Side-chain changes in a minibinder against FlaF

The binder covers a mostly helical surface of FlaF from Rhodobacterales, where valine, leucine and isoleucine side chains lie among charged arginines, glutamates and aspartates. It is a helical minibinder of 78 residues.

FlaF sequence: MSISAYKQTIRESASPKQIEARVFARITGSMEQHRANWLAARDKFARTAVLAHGLRDAVAENRVLWSRLRTDLTDENNQLPAELRANLLSIAMWVDRTCGVVIGGGDGLPALIDVNQNILGGLSGQRPTPAAVTQDGTQSHAQAV

Starting binder: MSKYMRELRRLARRVEAGIKAARKKLKAGDKQGAAKDFRLLWFQAYDLAGMAPEDPAFNKEMKSLMKQARKYDAKARA

Here is the predicted structure of the unmutated complex.
Amino acid sequence: MSISAYKQTIRESASPKQIEARVFARITGSMEQHRANWLAARDKFARTAVLAHGLRDAVAENRVLWSRLRTDLTDENNQLPAELRANLLSIAMWVDRTCGVVIGGGDGLPALIDVNQNILGGLSGQRPTPAAVTQDGTQSHAQAV
Amino acid sequence: MSKYMRELRRLARRVEAGIKAARKKLKAGDKQGAAKDFRLLWFQAYDLAGMAPEDPAFNKEMKSLMKQARKYDAKARA
């Protein structure tokens, strides 16, 4: 099967939500590629090399991604319940700060990846939110997605 | 040019056209509608770039569309 036929089928049937999920997955994967090298780096100086080898760009793209989502979360016409929107906005603010910390060589990369993976699960529709998610879905973790 | 790349470039032209249409909405005073369009167009351009990661010229074009979408989104919200 050609990559063209497969990609074309997915591309042409995708809703805006499906497109966003694919973009989320790609940006998350770009950060994940560097996880092992990041964790092996002993200090901020060693982390500079990991950042220069593509991680800085991936984290910067993640920061932009979440800025786009934050804008959507503040939109008056957003269909999400107000409590869920507030929780996701709190996560978005944390993501923005943590991206800055990681770019500076500080801790936080595994947590950024984890947060994105939780949000991705909800956006992709891969699995329905568990029945107990109404309580857990209002938590700061991406359980609601 | 391959059939696959011809289709990707067709979709890219639709993103370009979408940017032009959203700019018209902005000029007509529909800031909220334009901002929503620019936001989606950013995602669409990013998605297209990922479908041909080995084509640097195409990826440069998609990054340019992403920058335009982000720029005009910011203008719509100013």

All structures and binding effects described here come from computation, not from measurement. Each mutant is made from the reference, meaning the best design so far, and is compared with it. Its changes carry forward only if it becomes the new reference.

What happens with Arg70 to Asp, in the binder's third helix, where the arginine rests against FlaF Val64?

Prediction: Computed binding goes down, and the starting design remains the reference. The mutant has no reliably modelled position on the target, so losing the Val64 contact is only a possible cause.

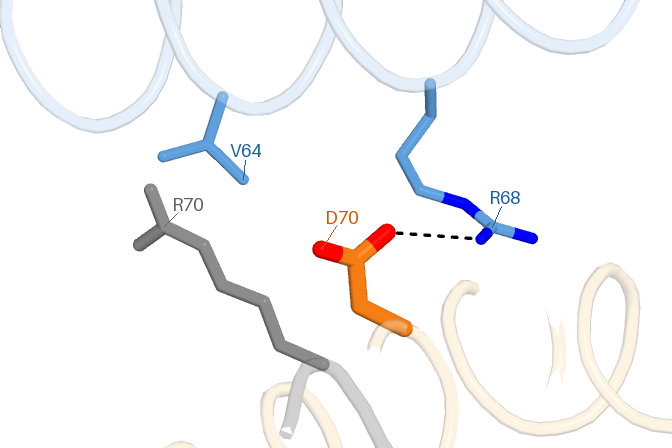
Binder Arg70 to Asp beside FlaF Val64 and Arg68, with the old side chain gray, the new one orange and target residues blue. Here and below, any dashes link polar atoms that lie close in one sampled model; a bond that most other predictions lack is treated as absent in the text.

What about Tyr4 to Phe together with Phe43 to Trp? Binder Tyr4, in the first helix, touches FlaF Lys7, while Phe43, in the second, lies against FlaF Glu20, Val23 and Leu65.

Prediction: This mutant is predicted to bind far more weakly, and no dependable complex emerges. Tryptophan may be too bulky for the phenylalanine's space, although either change could be responsible.

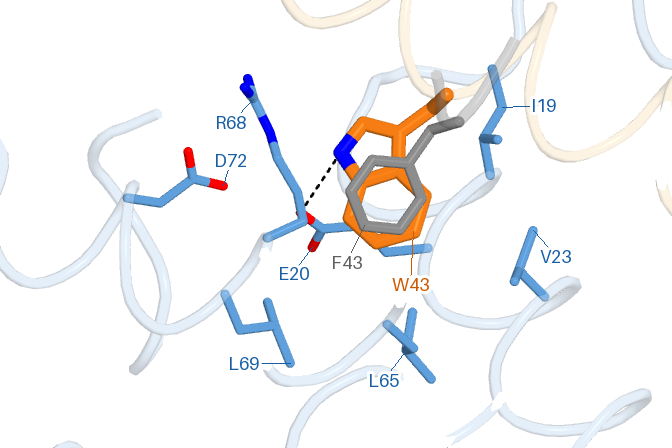
Binder Phe43 to Trp among FlaF residues including Glu20, Val23 and Leu65.

Does Glu7 to Asp matter, at a first-helix position with no consistent target contact?

Prediction: The mutant comes out ahead in the prediction and becomes the reference. Asp7 hydrogen-bonds to FlaF Tyr6 and touches FlaF Ile10, while binder Arg77 gains a hydrogen bond to the backbone of FlaF Thr71. The shorter side chain probably places the same charge where it can accept a hydrogen bond.

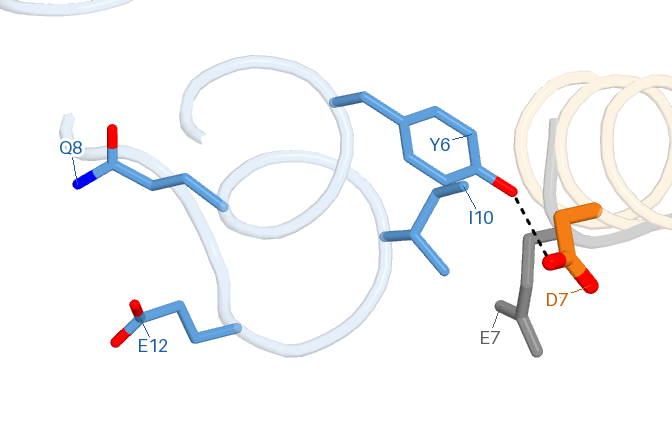
Binder Glu7 to Asp with FlaF Tyr6, Gln8, Ile10 and Glu12.

How does Phe43 to Lys fare, replacing the ring that meets FlaF Glu20, Val23 and Leu65?

Prediction: Computed binding drops sharply, and the binder cannot be placed with confidence. Lysine could in principle pair with the glutamate, but a charge is probably costly beside valine and leucine.

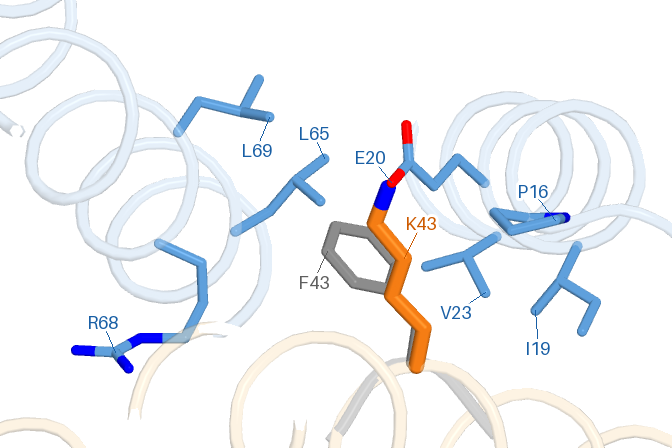
Binder Phe43 to Lys, overlaid on the reference pose, near FlaF Glu20, Val23 and Leu65.

What follows from Ala49 to Glu, where the second-helix alanine just grazes FlaF Arg26?

Prediction: The predicted effect is negative. Despite its complementary charge, Glu49 also makes only glancing contact with that arginine. Binder Arg39 gains a salt bridge to FlaF Asp72, while binder Arg77 loses its bond to the target backbone. These contacts do not clearly explain the decline.

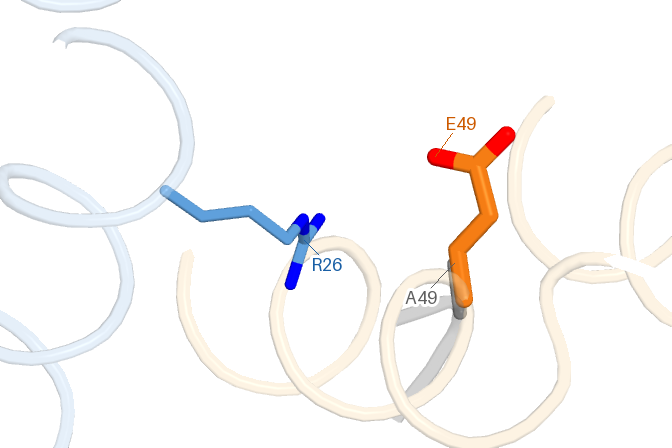
Binder Ala49 to Glu next to FlaF Arg26.

What does Trp42 to Leu do? This second-helix tryptophan lies across FlaF Val64, Leu65 and Arg68.

Prediction: The mutant is predicted to bind far worse, with no trustworthy bound arrangement. Leucine is also hydrophobic, but likely cannot cover the surface that the broad indole ring does.

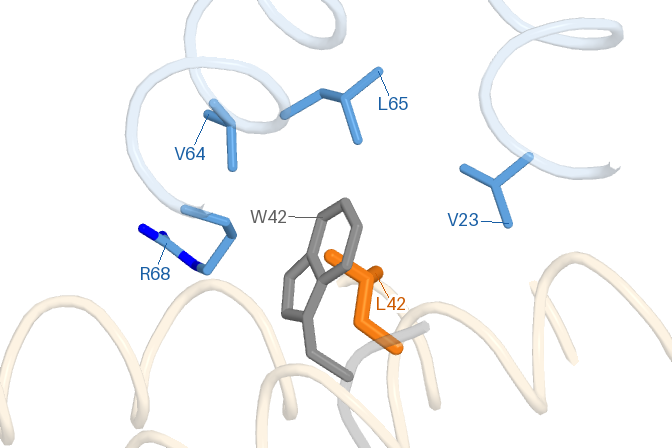
Binder Trp42 to Leu with FlaF Val23, Val64, Leu65 and Arg68.

What if Gln32 to Glu accompanies Ala49 to Glu in the second helix? Gln32 hydrogen-bonds to FlaF Glu76 and Asn77, and Ala49 brushes FlaF Arg26.

Prediction: The pair comes out behind in the prediction. Glu49 now forms a salt bridge with FlaF Arg26, but Glu32 has no lasting contact, perhaps because FlaF Glu76 repels it. Binder Trp42 also loses touch with FlaF Leu65. Since Ala49 to Glu is unfavorable alone, the cost of Glu32 is uncertain.

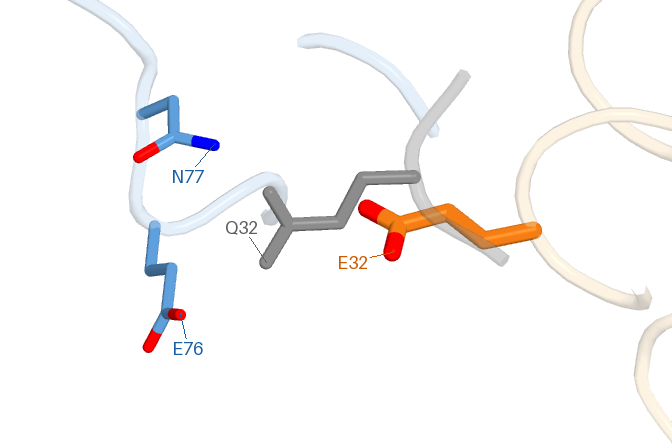
Binder Gln32 to Glu beside FlaF Glu76 and Asn77.

How does the binder respond to Leu11 to Arg, where the first-helix leucine leans on FlaF Ile10?

Prediction: Computed binding is about the same, so the reference stands. Arg11 sits near the like-charged FlaF Arg22, while binder Arg39 and Arg77 gain salt bridges to FlaF Asp72. Gains and losses may roughly cancel.

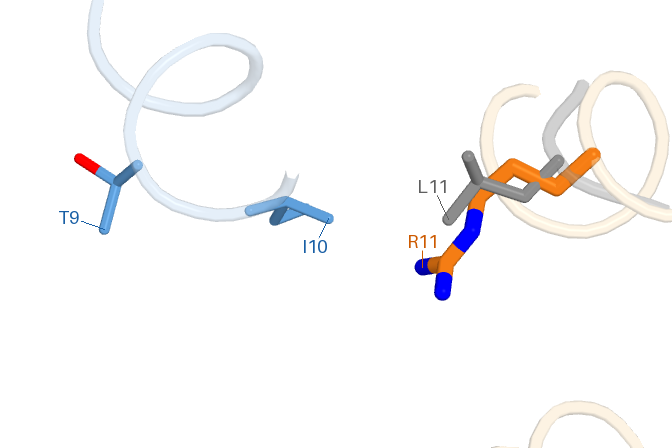
Binder Leu11 to Arg with FlaF Thr9 and Ile10.

What comes of Trp42 to Tyr, which swaps the aromatic group facing FlaF Val64, Leu65 and Arg68?

Prediction: The predicted effect is strongly negative, and the binder's placement is uncertain. Being aromatic seems insufficient here, and the size and shape of tryptophan's fused rings probably matter.

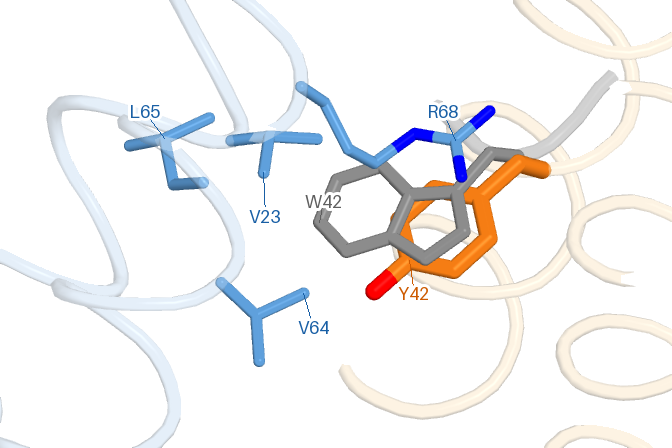
Binder Trp42 to Tyr among FlaF Val23, Val64, Leu65 and Arg68.

And Trp42 to Asp, at that same contact with FlaF Val64, Leu65 and Arg68?

Prediction: This mutant falls far behind in the prediction and yields no convincing complex. A small carboxylate presumably gives up too much nonpolar contact for any attraction to the target's arginine to repay.

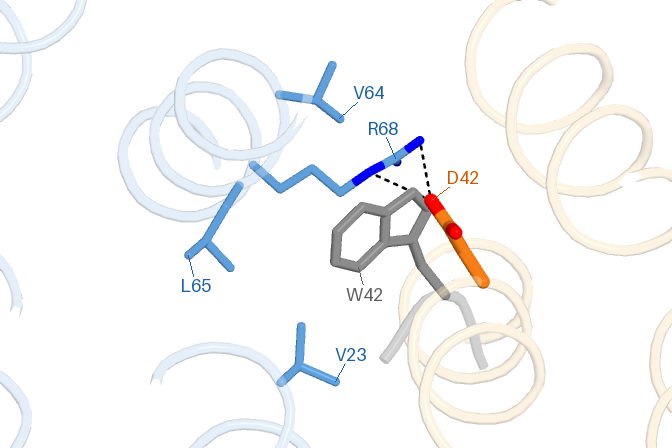
Binder Trp42 to Asp near FlaF Val23, Val64, Leu65 and Arg68.

What is the effect of Leu11 to Asp with Asp73 to Asn? Leu11 touches FlaF Ile10, and Asp73, in the binder's third helix, forms a salt bridge with FlaF Arg68.

Prediction: The mutant is predicted to bind more weakly. The binder shifts on the target, with Asp11 pairing with FlaF Arg11 and Asn73 scarcely reaching FlaF Arg68. The lost salt bridge is a plausible cause, though neither change is tested alone.

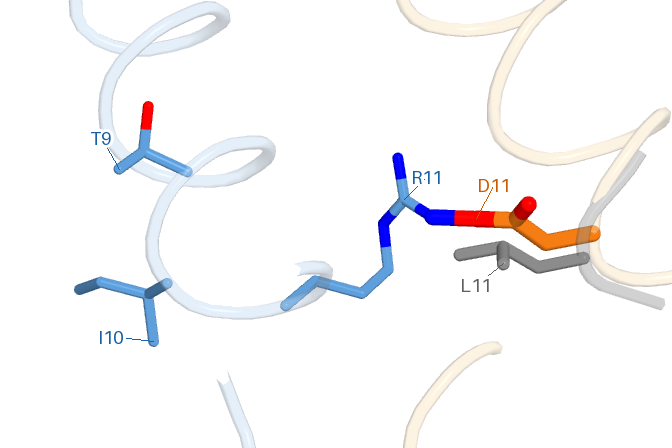
Binder Leu11 to Asp with FlaF Thr9, Ile10 and Arg11.

How do Trp42 to Tyr and Gly50 to Trp behave together in the second helix? Trp42 covers FlaF Val64, Leu65 and Arg68, and Gly50 lightly contacts FlaF Arg26.

Prediction: Computed binding goes down steeply, leaving no reliable structure to inspect. Tyr42 alone already brings a large predicted loss, and a tryptophan further along the helix does not rescue it.

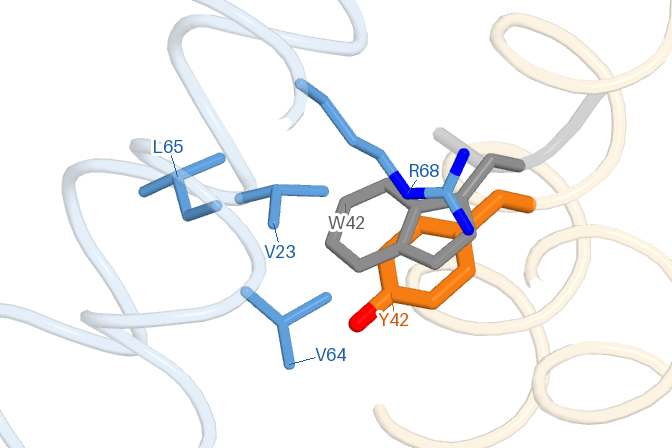
Binder Trp42 to Tyr beside FlaF Val23, Val64, Leu65 and Arg68.

What does Arg70 to Asp do now that the binder carries Asp7? Here Arg70 touches FlaF Val64 and Arg68, bringing two positive charges close together.

Prediction: The mutant is again predicted to bind worse. Asp70 forms a salt bridge with FlaF Arg68, but binder Arg77 loses its hydrogen bond to the backbone of FlaF Thr71. Arginine's long reach may be worth more here than a matched charge.

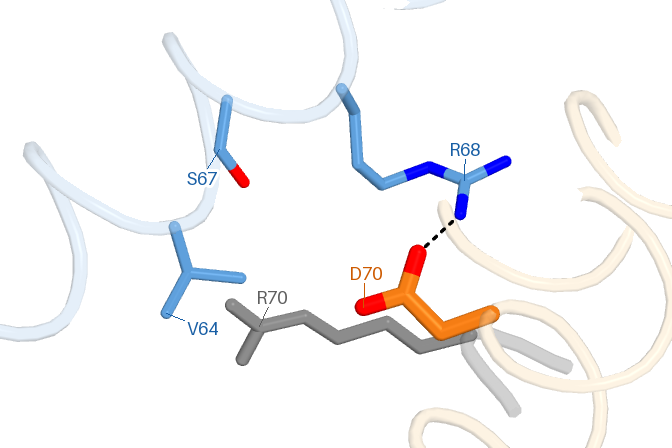
Binder Arg70 to Asp with FlaF Val64, Ser67 and Arg68.

What about Tyr4 to Arg plus Leu40 to Asp? In the reference, Tyr4 rests on FlaF Tyr6, and the second-helix Leu40 on FlaF Pro16.

Prediction: Computed binding goes up, and both changes enter the reference. Each new side chain keeps its predecessor's partner. Binder Arg14 gains a salt bridge with FlaF Glu12, while binder Trp42 and Arg70 lose contact with FlaF Leu65 and Val64, respectively. The added charge pair may help, but neither change can be credited separately.

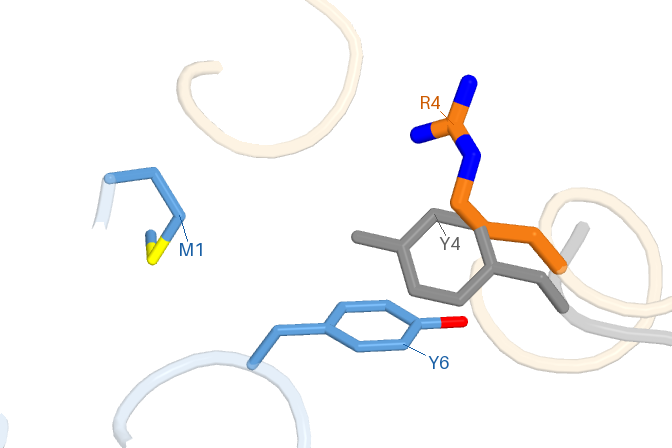
Binder Tyr4 to Arg near FlaF Met1 and Tyr6.

How does Met51 to Lys turn out, given that this second-helix methionine touches FlaF Met1 and Thr9?

Prediction: The mutant is predicted to bind more tightly and takes over as the reference. Lys51 lies near the positive FlaF Arg22, which does not explain the gain. The benefit may be indirect, since binder Arg39 now lies against FlaF Arg68, albeit another like charge, and binder Tyr46 moves its hydrogen bond from the side chain of FlaF Glu61 to that residue's backbone.

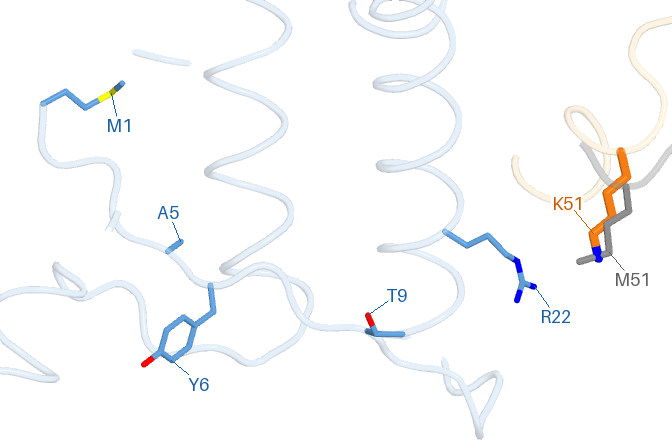
Binder Met51 to Lys among FlaF residues including Met1, Thr9 and Arg22.

What results from Gly33 to Ser with Tyr46 to Met, both in the second helix? Gly33 has no regular partner. Tyr46 touches FlaF Val23, Ile27 and Val64, and hydrogen-bonds to FlaF Arg26 and Glu61.

Prediction: The predicted effect is positive, making this the reference. Ser33 likewise has no regular partner. Met46 fits against FlaF Val23, Ile27, Glu61 and Leu65, and its backbone keeps the bond to FlaF Arg26. Flexible methionine may follow this largely nonpolar surface better, though a contribution from serine cannot be excluded.

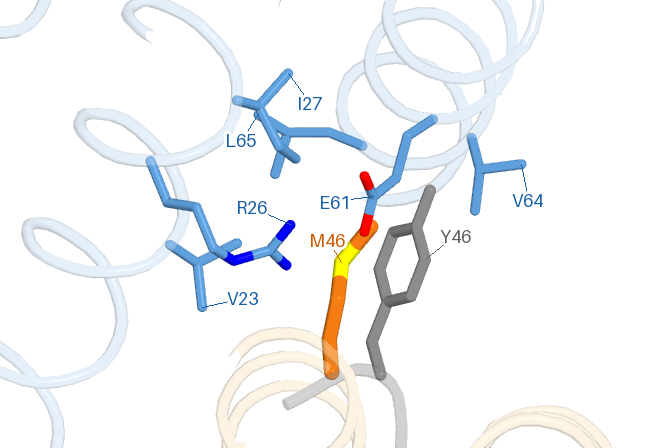
Binder Tyr46 to Met with FlaF Val23, Arg26, Ile27, Glu61, Val64 and Leu65.

What if Phe43 to Arg is combined with Lys51 to Tyr? Phe43 now contacts FlaF Glu20, Val23, Leu65 and Arg68, and Lys51 neighbors FlaF Arg22.

Prediction: The combination is predicted to bind much more weakly, and its bound geometry is unresolved. The earlier result with lysine at position 43 suggests that trading the ring for a charge is the main cost.

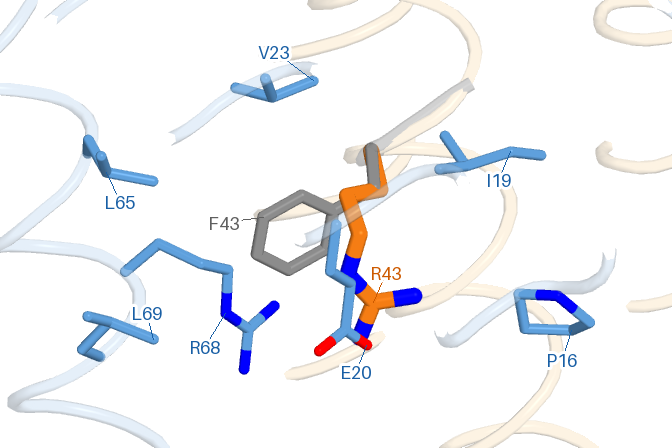
Binder Phe43 to Arg, overlaid on the reference pose, near FlaF Glu20, Val23, Leu65 and Arg68.

How do Arg39 to Pro and Phe43 to Ile fare? The second-helix Arg39 forms salt bridges with FlaF Glu20 and Asp72, and Phe43 occupies the patch around FlaF Val23 and Leu65.

Prediction: This mutant comes out far behind in the prediction, without a well-defined complex. Proline cannot make those salt bridges and may distort the helix, while branched isoleucine may fill the ring's space poorly. Their effects cannot be separated.

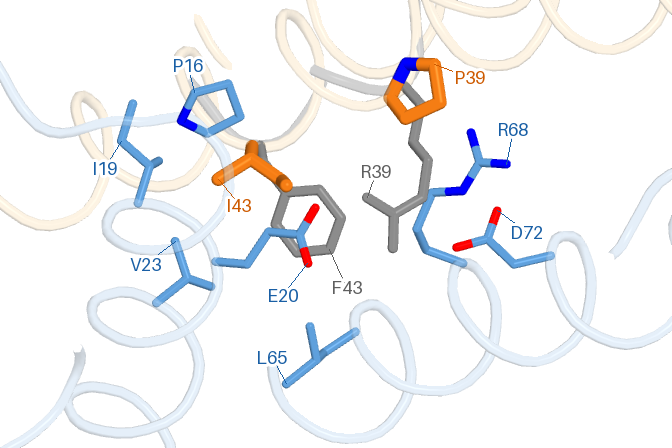
Binder Arg39 to Pro and Phe43 to Ile, overlaid on the reference pose, near FlaF Glu20, Val23, Leu65 and Asp72.

What happens with Met46 to Ile and Lys51 to Asp? Met46 touches FlaF Val23, Ile27, Glu61 and Leu65, and Lys51 sits close to FlaF Arg22.

Prediction: Predicted binding is essentially unchanged, and the reference is kept. Ile46 no longer reaches FlaF Ile27 or Leu65. However, binder Asp51 and Asp47 form salt bridges with FlaF Arg11, as does binder Arg10 with FlaF Glu12. Better charge pairing may offset poorer packing.

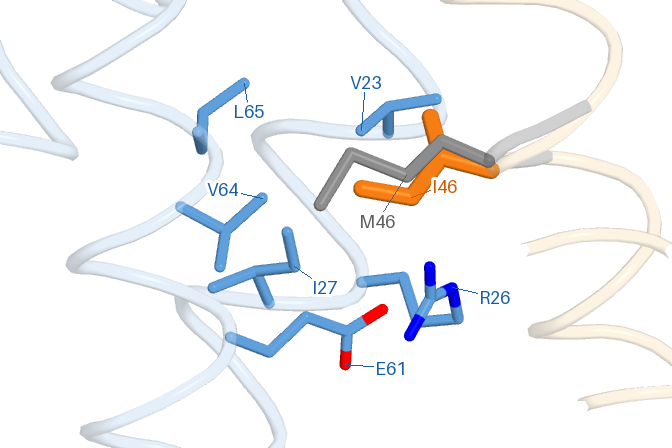
Binder Met46 to Ile with FlaF Val23, Arg26, Ile27, Glu61, Val64 and Leu65.

The best design overall carries Tyr4 to Arg, Glu7 to Asp, Gly33 to Ser, Leu40 to Asp, Tyr46 to Met and Met51 to Lys. It is predicted to bind far better than the starting binder, and its interface is modelled with confidence.

Its sequence: MSKRMRDLRRLARRVEAGIKAARKKLKAGDKQSAAKDFRDLWFQAMDLAGKAPEDPAFNKEMKSLMKQARKYDAKARA

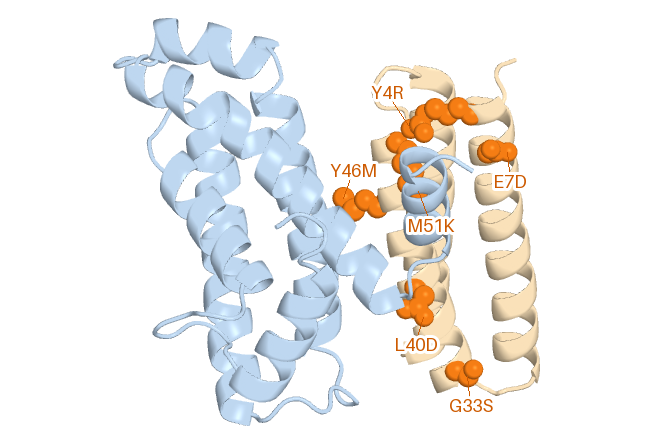
The whole final complex, with FlaF pale blue, the binder pale orange and side chains that differ from the start as orange spheres.

What, then, does FlaF want from a binder? The predictions favor a hydrophobic center on the second helix, with Trp42 against FlaF Val64 and Arg68, and Phe43 against FlaF Val23 and Leu65. Binder position 46 is more accommodating. It holds methionine in the best design, and isoleucine does about as well when accompanied by Asp51.

Around that center, the favored design pairs charges: binder Arg39 with FlaF Glu20 and Asp72, binder Asp47 with FlaF Arg22, binder Asp73 with FlaF Arg68, and binder Arg77 with FlaF Asp75, although none of these pairs is tested in isolation. The predictions also prefer arginine to aspartate at binder position 70, aspartate to glutamate at 7, and lysine to methionine at 51.

Above all, they argue against replacing binder Trp42 or Phe43, since every mutant that does so suffers a large computed loss. They also discourage adding an acid merely because a target arginine is near: mutants with Glu49 or Asp70 are predicted to bind worse even when the salt bridge forms.